Nanobody variants against ABC-three component system middle component 6

Let us begin with an aspartate on one of the target's helices, which the starting nanobody held with two salt bridges, one from a lysine and one from an arginine. The target was ABC-three component system middle component 6, from Enterobacterales. Every structure and outcome here was predicted by a model, and none was tested experimentally.

The target sequence: MILPSKNIKPADSIICSGAYVMDIILNAGRLTFDDILSSLNSVYPKKLNSEQLNLTINFLYILGRIDIKNDEIFATDL

The starting nanobody, numbered sequentially rather than by an antibody scheme: EVQLVESGGGVVQPGGSLRLSCAASGFTLSNGLISWVRQAPGKGPEWVSKIFDRYDLIRYADSVKGRFTISRDNSKNTLYLQMNSLRPEDTALYYCAKPNPFYPNYSDGLSSQGTLVTVSS

Predicted structure:
């Protein structure tokens, strides 16, 4: 079993990463997955990998908060 | 009223340099993503570079990587594009743009009028 790192925080949860993703998209408009990952990891205490971000994006998509077109992710609740 | 006003275009020989400026009024540039876009004659708009300071996001189109540098002076609320090693294919109308987060169609965003850059001998 891999031991958890010190200071595992709520910021690593899908709800917390989802809040950062929405802030990024609402202030940037439309971004690719890779640009969102780069932007999120610039401010997050623990870096996310692509699999973790994909879970976050899927969560937001199911909630109806985002959509995907031409490999770009954008907000849909407005 | 919010505005973006660009300047710095002109005629330059191949290999030359130009610096474009885009001044914002009525809003703060550092609050969101802003980009440089160009449109060559007979072609559609082409994204050139974008910057979003809060998330350390700086990106360039492959066609300009290593030659163009985007920057921002927050004390002057101004965006810059330093264009080096210019080529004839860089000839285009250049403008800066900020998307509207509440209306995701790009036609509903804010953009400047544009400044012409001509690279020719």
């Amino acid at each position: 079993m891999i031991l958890p790192s010190k200071n595992i925080k709520p910021a690593d949860s899908i709800i917390c990463s989802g809040a950062y993703v929405m802030d990024i998209i609402l202030n940037a408009g439309r971004l690719t997955f890779d640009d969102i990952l780069s932007s999120l990891n610039s401010v997050y205490p623990k870096k996310l990998n692509s699999e973790q971000l994909n879970l976050t994006i899927n969560f937001l998509y199911i909630l109806g908060r985002i959509d995907i077109k031409n490999d770009e992710i954008f907000a849909t609740d407005l | 009223e919010v505005q973006l006003v660009e300047s710095g275009g002109g005629v330059v020989q191949p290999g030359g340099s130009l610096r474009l400026s885009c001044a914002a009024s009525g809003f703060t540039l550092s609050n969101g993503l802003i980009s440089w876009v160009r449109q060559a004659p007979g072609k559609g708009p082409e994204w050139v570079s974008k910057i979003f300071d809060r998330y350390d996001l700086i990106r360039y189109a492959d066609s300009v990587k290593g030659r163009f540098t985007i920057s921002r002076d927050n004390s002057k609320n101004t965006l810059y594009l330093q264009m080096n090693s210019l080529r004839p294919e860089d000839t285009a109308l250049y403008y800066c743009a900020k998307p509207n987060p509440f209306y995701p169609n790009y036609s509903d965003g804010l953009s400047s009028q544009g400044t012409l850059v001509t690279v020719s001998s």

That aspartate was D35, and its binder partners were K50 and R59. Nearby, the binder's L33, F52 and Y55 lay against the target's helices, while its R54 paired with target D23. Every substitution was in the binder, and each mutant was built on and compared with the current lead, initially this starting design.

1. With L33R and P104D, the binder was expected to bind far less tightly. L33 had rested on target A28 and shared a backbone hydrogen bond with target N27, while P104 had only grazed target R30. The mutant could not be placed reliably. A charge at the snug position 33 was a plausible cause, though neither substitution was tested alone.

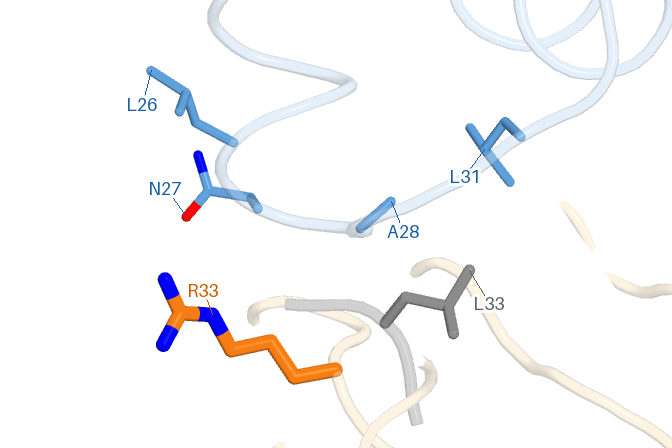
L33R, overlaid on the earlier pose near target L26, N27, A28 and L31, with the old side chain gray, the new one orange and target residues blue. In every panel, a dashed line is a polar contact in that particular model; a bond that most other predictions lack is treated as absent in the text.

2. With G32Y and G109D, the binder appeared in the model to bind more tightly. Y32 lay against target N27, which glycine had hardly reached, and D109 gave a previously idle position a salt bridge to target R30. Binder P99 also settled onto target A28. Either substitution might have helped, and both were carried into the current lead.

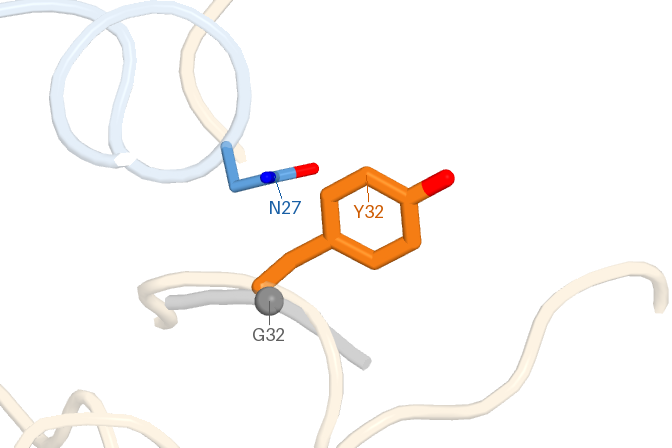
G32Y beside target N27.

3. Binding was evaluated for F52H, which was predicted to hurt it. The phenylalanine had covered target I24, N27 and A28, and no dependable arrangement emerged for histidine. Presumably a smaller, more polar ring suited that largely nonpolar patch less well.

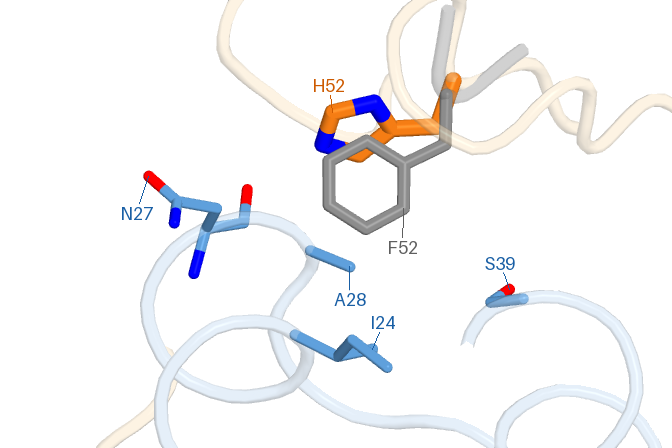
F52H among target I24, N27, A28 and S39.

4. For L33Y with Y55R, computed binding was far lower. Y55 had contacted the target's I24, S39, V43 and Y44, with hydrogen bonds to D23 and Y44 and a backbone hydrogen bond to S42. The mutant's placement was uncertain, so either losing that network or crowding target A28 at position 33 could have been responsible.

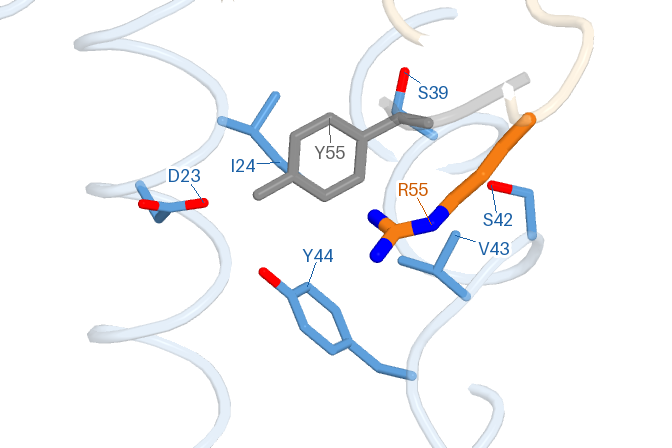
Y55R, overlaid on the earlier pose near target D23, I24, V43 and Y44.

5. The thing to know about N105D was that it left the predicted interaction about the same. Asparagine had brushed target R30 and K69, whereas aspartate formed a salt bridge with K69. The attraction may only have repaid the cost of stripping water from the charges. The current lead kept N105.

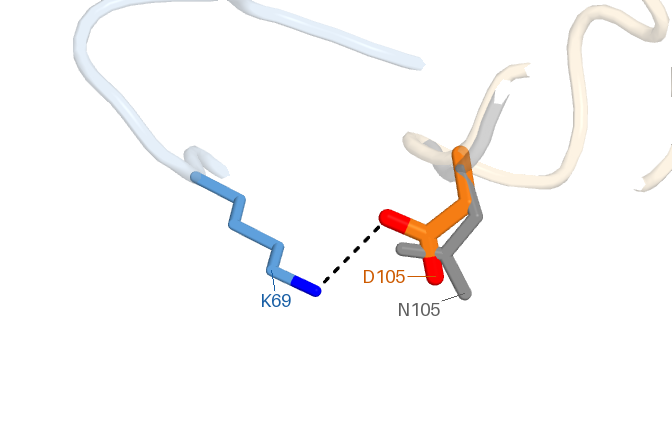
N105D beside target K69.

6. For F52L with R59H, the model expected binding to fall sharply, and it found no trustworthy pose. Gone were the ring over target I24, N27 and A28 and the arginine that had bonded to target D35 and S38. Histidine, shorter and mostly uncharged, seemed a poor stand-in, but the two effects could not be separated.

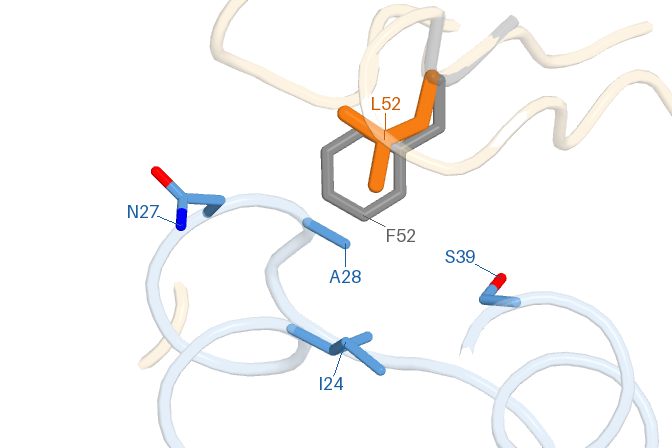
F52L among target I24, N27, A28 and S39.

7. With F52T and R59N, the binder was expected to bind less tightly. T52 made no lasting contact, N59 only skimmed target D35, and binder P99 left target A28. New hydrogen bonds from binder R54 to target N27 and from binder Y55 to the backbone of target D23 apparently could not replace the lost packing and charge pairing.

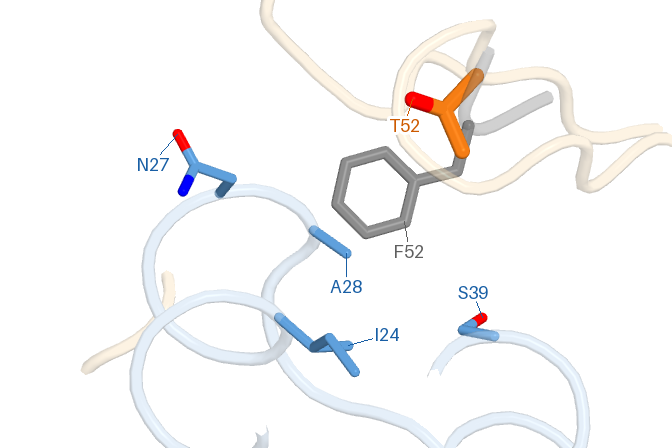
F52T with target I24, N27, A28 and S39.

8. With L33Y and Y55V, the modelled binder appeared to bind far less tightly, and its position was unresolved. Valine lacked the reach and the hydroxyl that Y55 had offered target D23 and Y44. However, this mutant shared L33Y with the fourth, so bulk beside target A28 might have explained both results.

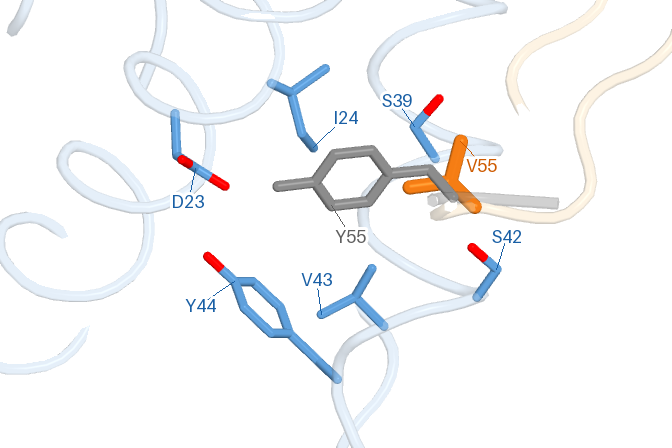
Y55V near target D23, I24, V43 and Y44.

9. Binding was evaluated for K50Y with P99Q, which hurt it badly in the prediction. K50 had formed a salt bridge with target D35, and P99 had leaned on target A28. No reliable complex emerged to show whether losing the charge or the rigid proline mattered more.

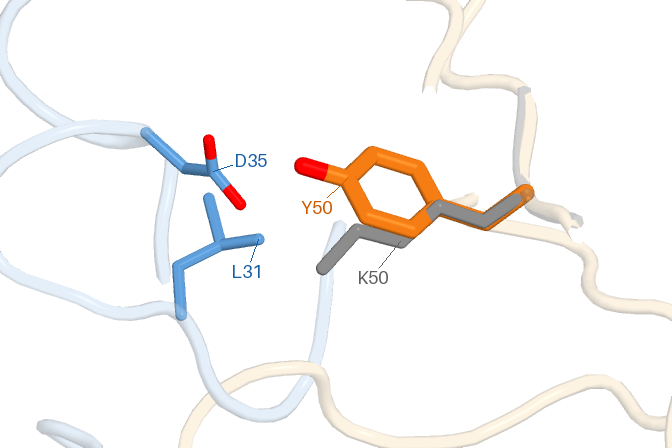
K50Y, overlaid on the earlier pose near target L31 and D35.

10. For Y32R, predicted binding was roughly steady. Arginine lay against target N27 as tyrosine had and added a hydrogen bond to it, while binder P99 lost contact with target A28. Gain and loss may have cancelled, and the current lead was unchanged.

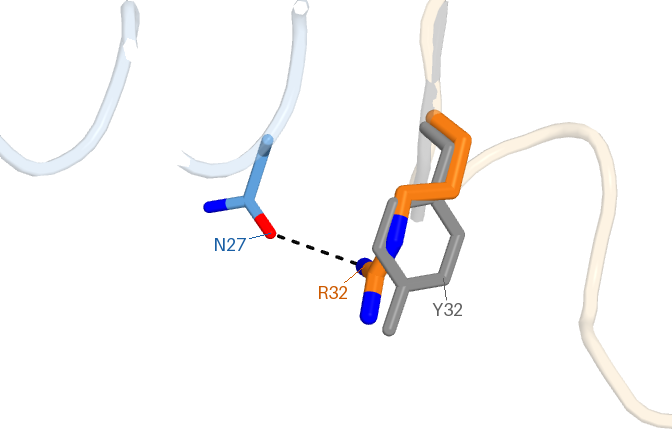
Y32R beside target N27.

11. The thing to know about D56N was that it left the computed interaction essentially alone. Both side chains made only glancing contact with target S42 and V43, suggesting that the charge did little here. The substitution was not kept.

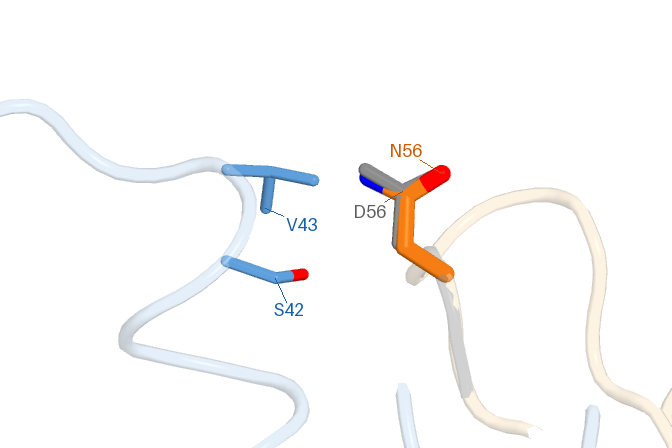
D56N near target S42 and V43.

12. For L33F with N105Y, the model expected binding to fall steeply, and it could not settle on a pose. N105 had scarcely met target R30 and K69, whereas L33 had fitted against target N27 and A28. Enlarging L33 had again accompanied a large loss, which suggested limited room, although a second substitution was always present.

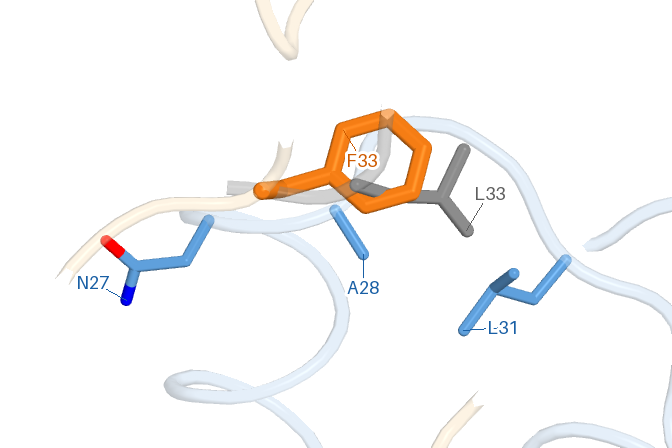
L33F near target N27, A28 and L31.

13. With F52V, the binder was expected to bind less tightly. Valine still touched target A28 but no longer reached I24 or N27. Binder L33 also lost its backbone hydrogen bond to target N27, and binder P99 its contact with target A28. Being nonpolar was apparently insufficient, and the ring's size may have helped seat its neighbours.

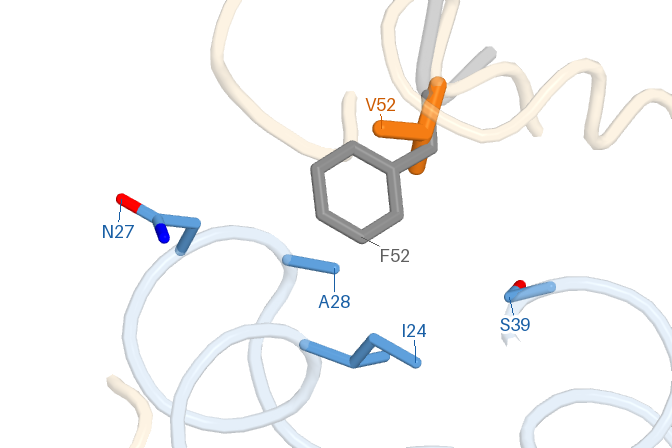
F52V among target I24, N27, A28 and S39.

14. With F102N and D109Q, the binder appeared in the model to bind about as tightly. Yet N102 gave up the ring's contacts with target L26, A75, T76 and D77, and Q109 lost the salt bridge to target R30. Binder P101 lost a backbone hydrogen bond to target A75, and binder P104 left target K69. The contacts did not explain this tie, and the current lead stood.

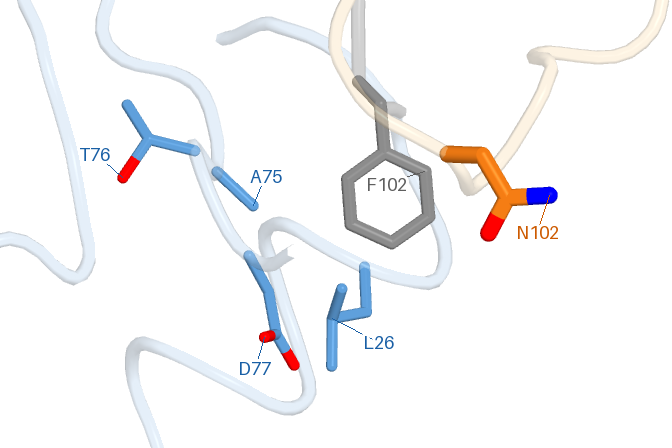
F102N near target L26, A75, T76 and D77.

15. Binding was evaluated for P104M, which was predicted neither to help nor to hurt appreciably. Proline had rested on target K69 and F74, while methionine lay against target D77 instead. This looked like an even trade, and it was not carried forward.

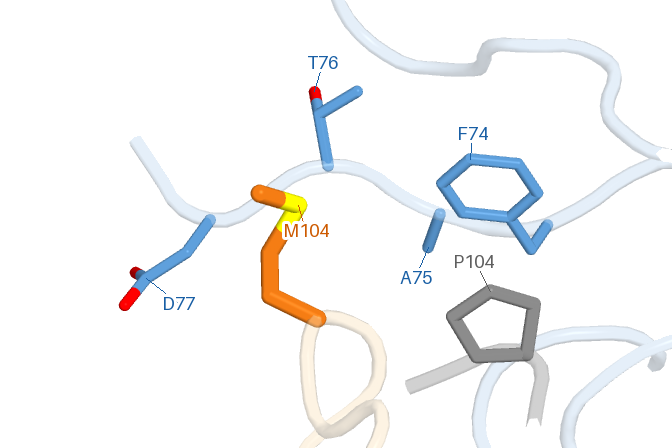
P104M near target F74, A75, T76 and D77, with the old binder overlaid on the new pose.

16. For P104I, computed binding was about steady. Isoleucine met the same target residues as proline, K69 and F74, so the proline ring itself seemed dispensable. The current lead retained P104.

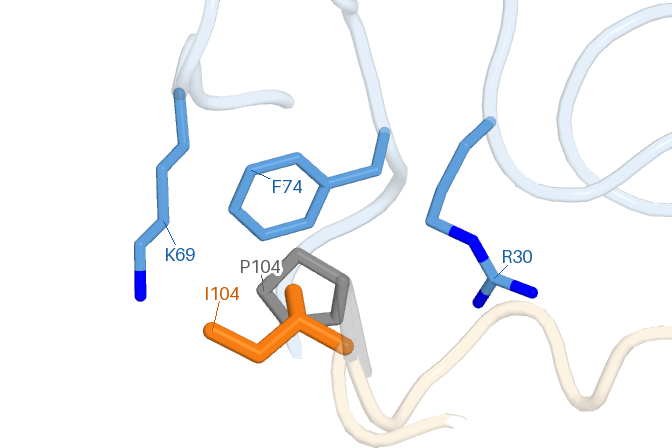
P104I near target R30, K69 and F74.

17. The thing to know about Y32L with Y103S was that the pair strengthened the predicted interaction. L32 preserved the contact with target N27. Y103 had only grazed target R30 and D77, whereas S103 made a backbone hydrogen bond to R30. Binder N100 gained one to R30 too, and binder Y106 hydrogen-bonded to target E72. Serine may have let the loop sit closer, though its effect was not isolated. This mutant became the current lead.

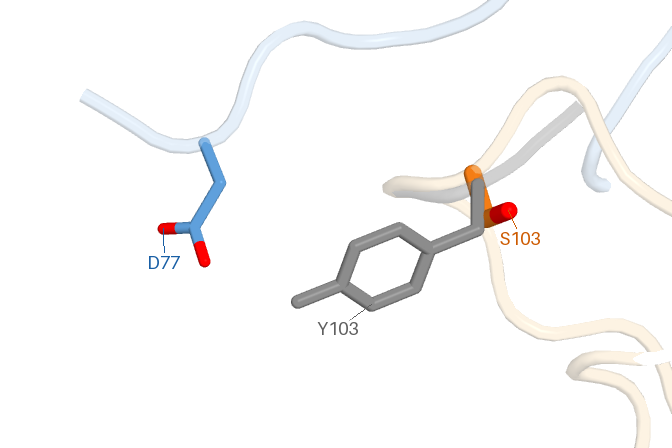
Y103S near target D77.

18. For F102G, the model expected binding to rise. The ring had lain across target L26, A75, T76 and D77, while glycine merely brushed A75. Binder N100 and P101 lost their backbone hydrogen bonds to target R30 and A75, and binder L33 gained contact with target L31. The contacts alone did not explain the improvement, though a more flexible loop might have eased the fit elsewhere. The substitution was kept.

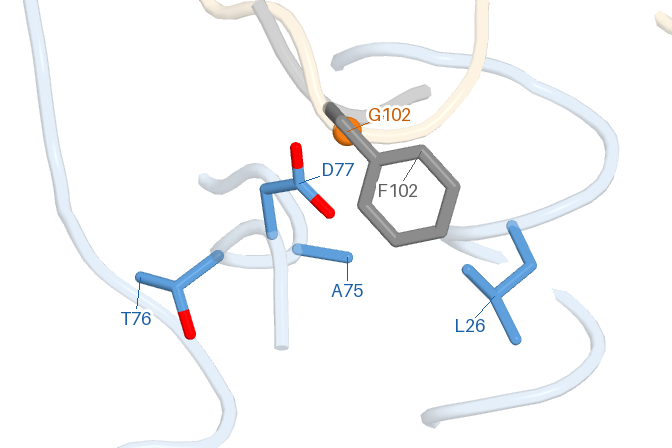
F102G near target L26, A75, T76 and D77.

That last mutant was the best design overall: EVQLVESGGGVVQPGGSLRLSCAASGFTLSNLLISWVRQAPGKGPEWVSKIFDRYDLIRYADSVKGRFTISRDNSKNTLYLQMNSLRPEDTALYYCAKPNPGSPNYSDDLSSQGTLVTVSS

It differed from the start by G32L, F102G, Y103S and G109D. Its predicted binding was far better, although the modelled interface carried only moderate confidence.

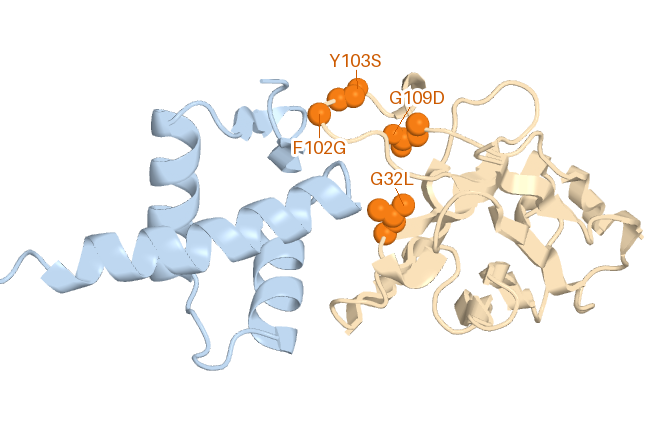
The whole final complex, with the target pale blue, the binder pale orange and the side chains that differ from the start as orange spheres.

So what did this target want from a binder? The predictions favored a close fit against its helices. The clearest case was phenylalanine at binder position 52, over target I24, N27 and A28, where both histidine and valine fell short. On evidence from paired substitutions only, they also favored keeping the binder's L33 against target A28, its Y55 across target D23, I24 and V43, and its positively charged K50 and R59 beside target D35.

Around that core there was more freedom. Binder position 32 accepted tyrosine, arginine or leucine against target N27, and binder positions 56, 104 and 105 tolerated the single substitutions tried. In the binder's long loop, the predictions favored glycine at 102 and, together with L32, serine at 103. Binder D109 complemented target R30, though its own contribution was never isolated. The changes to avoid, on these predictions, were bulkier residues at 33, smaller or more polar ones at 52, replacing Y55, and removing the positive charges around target D35.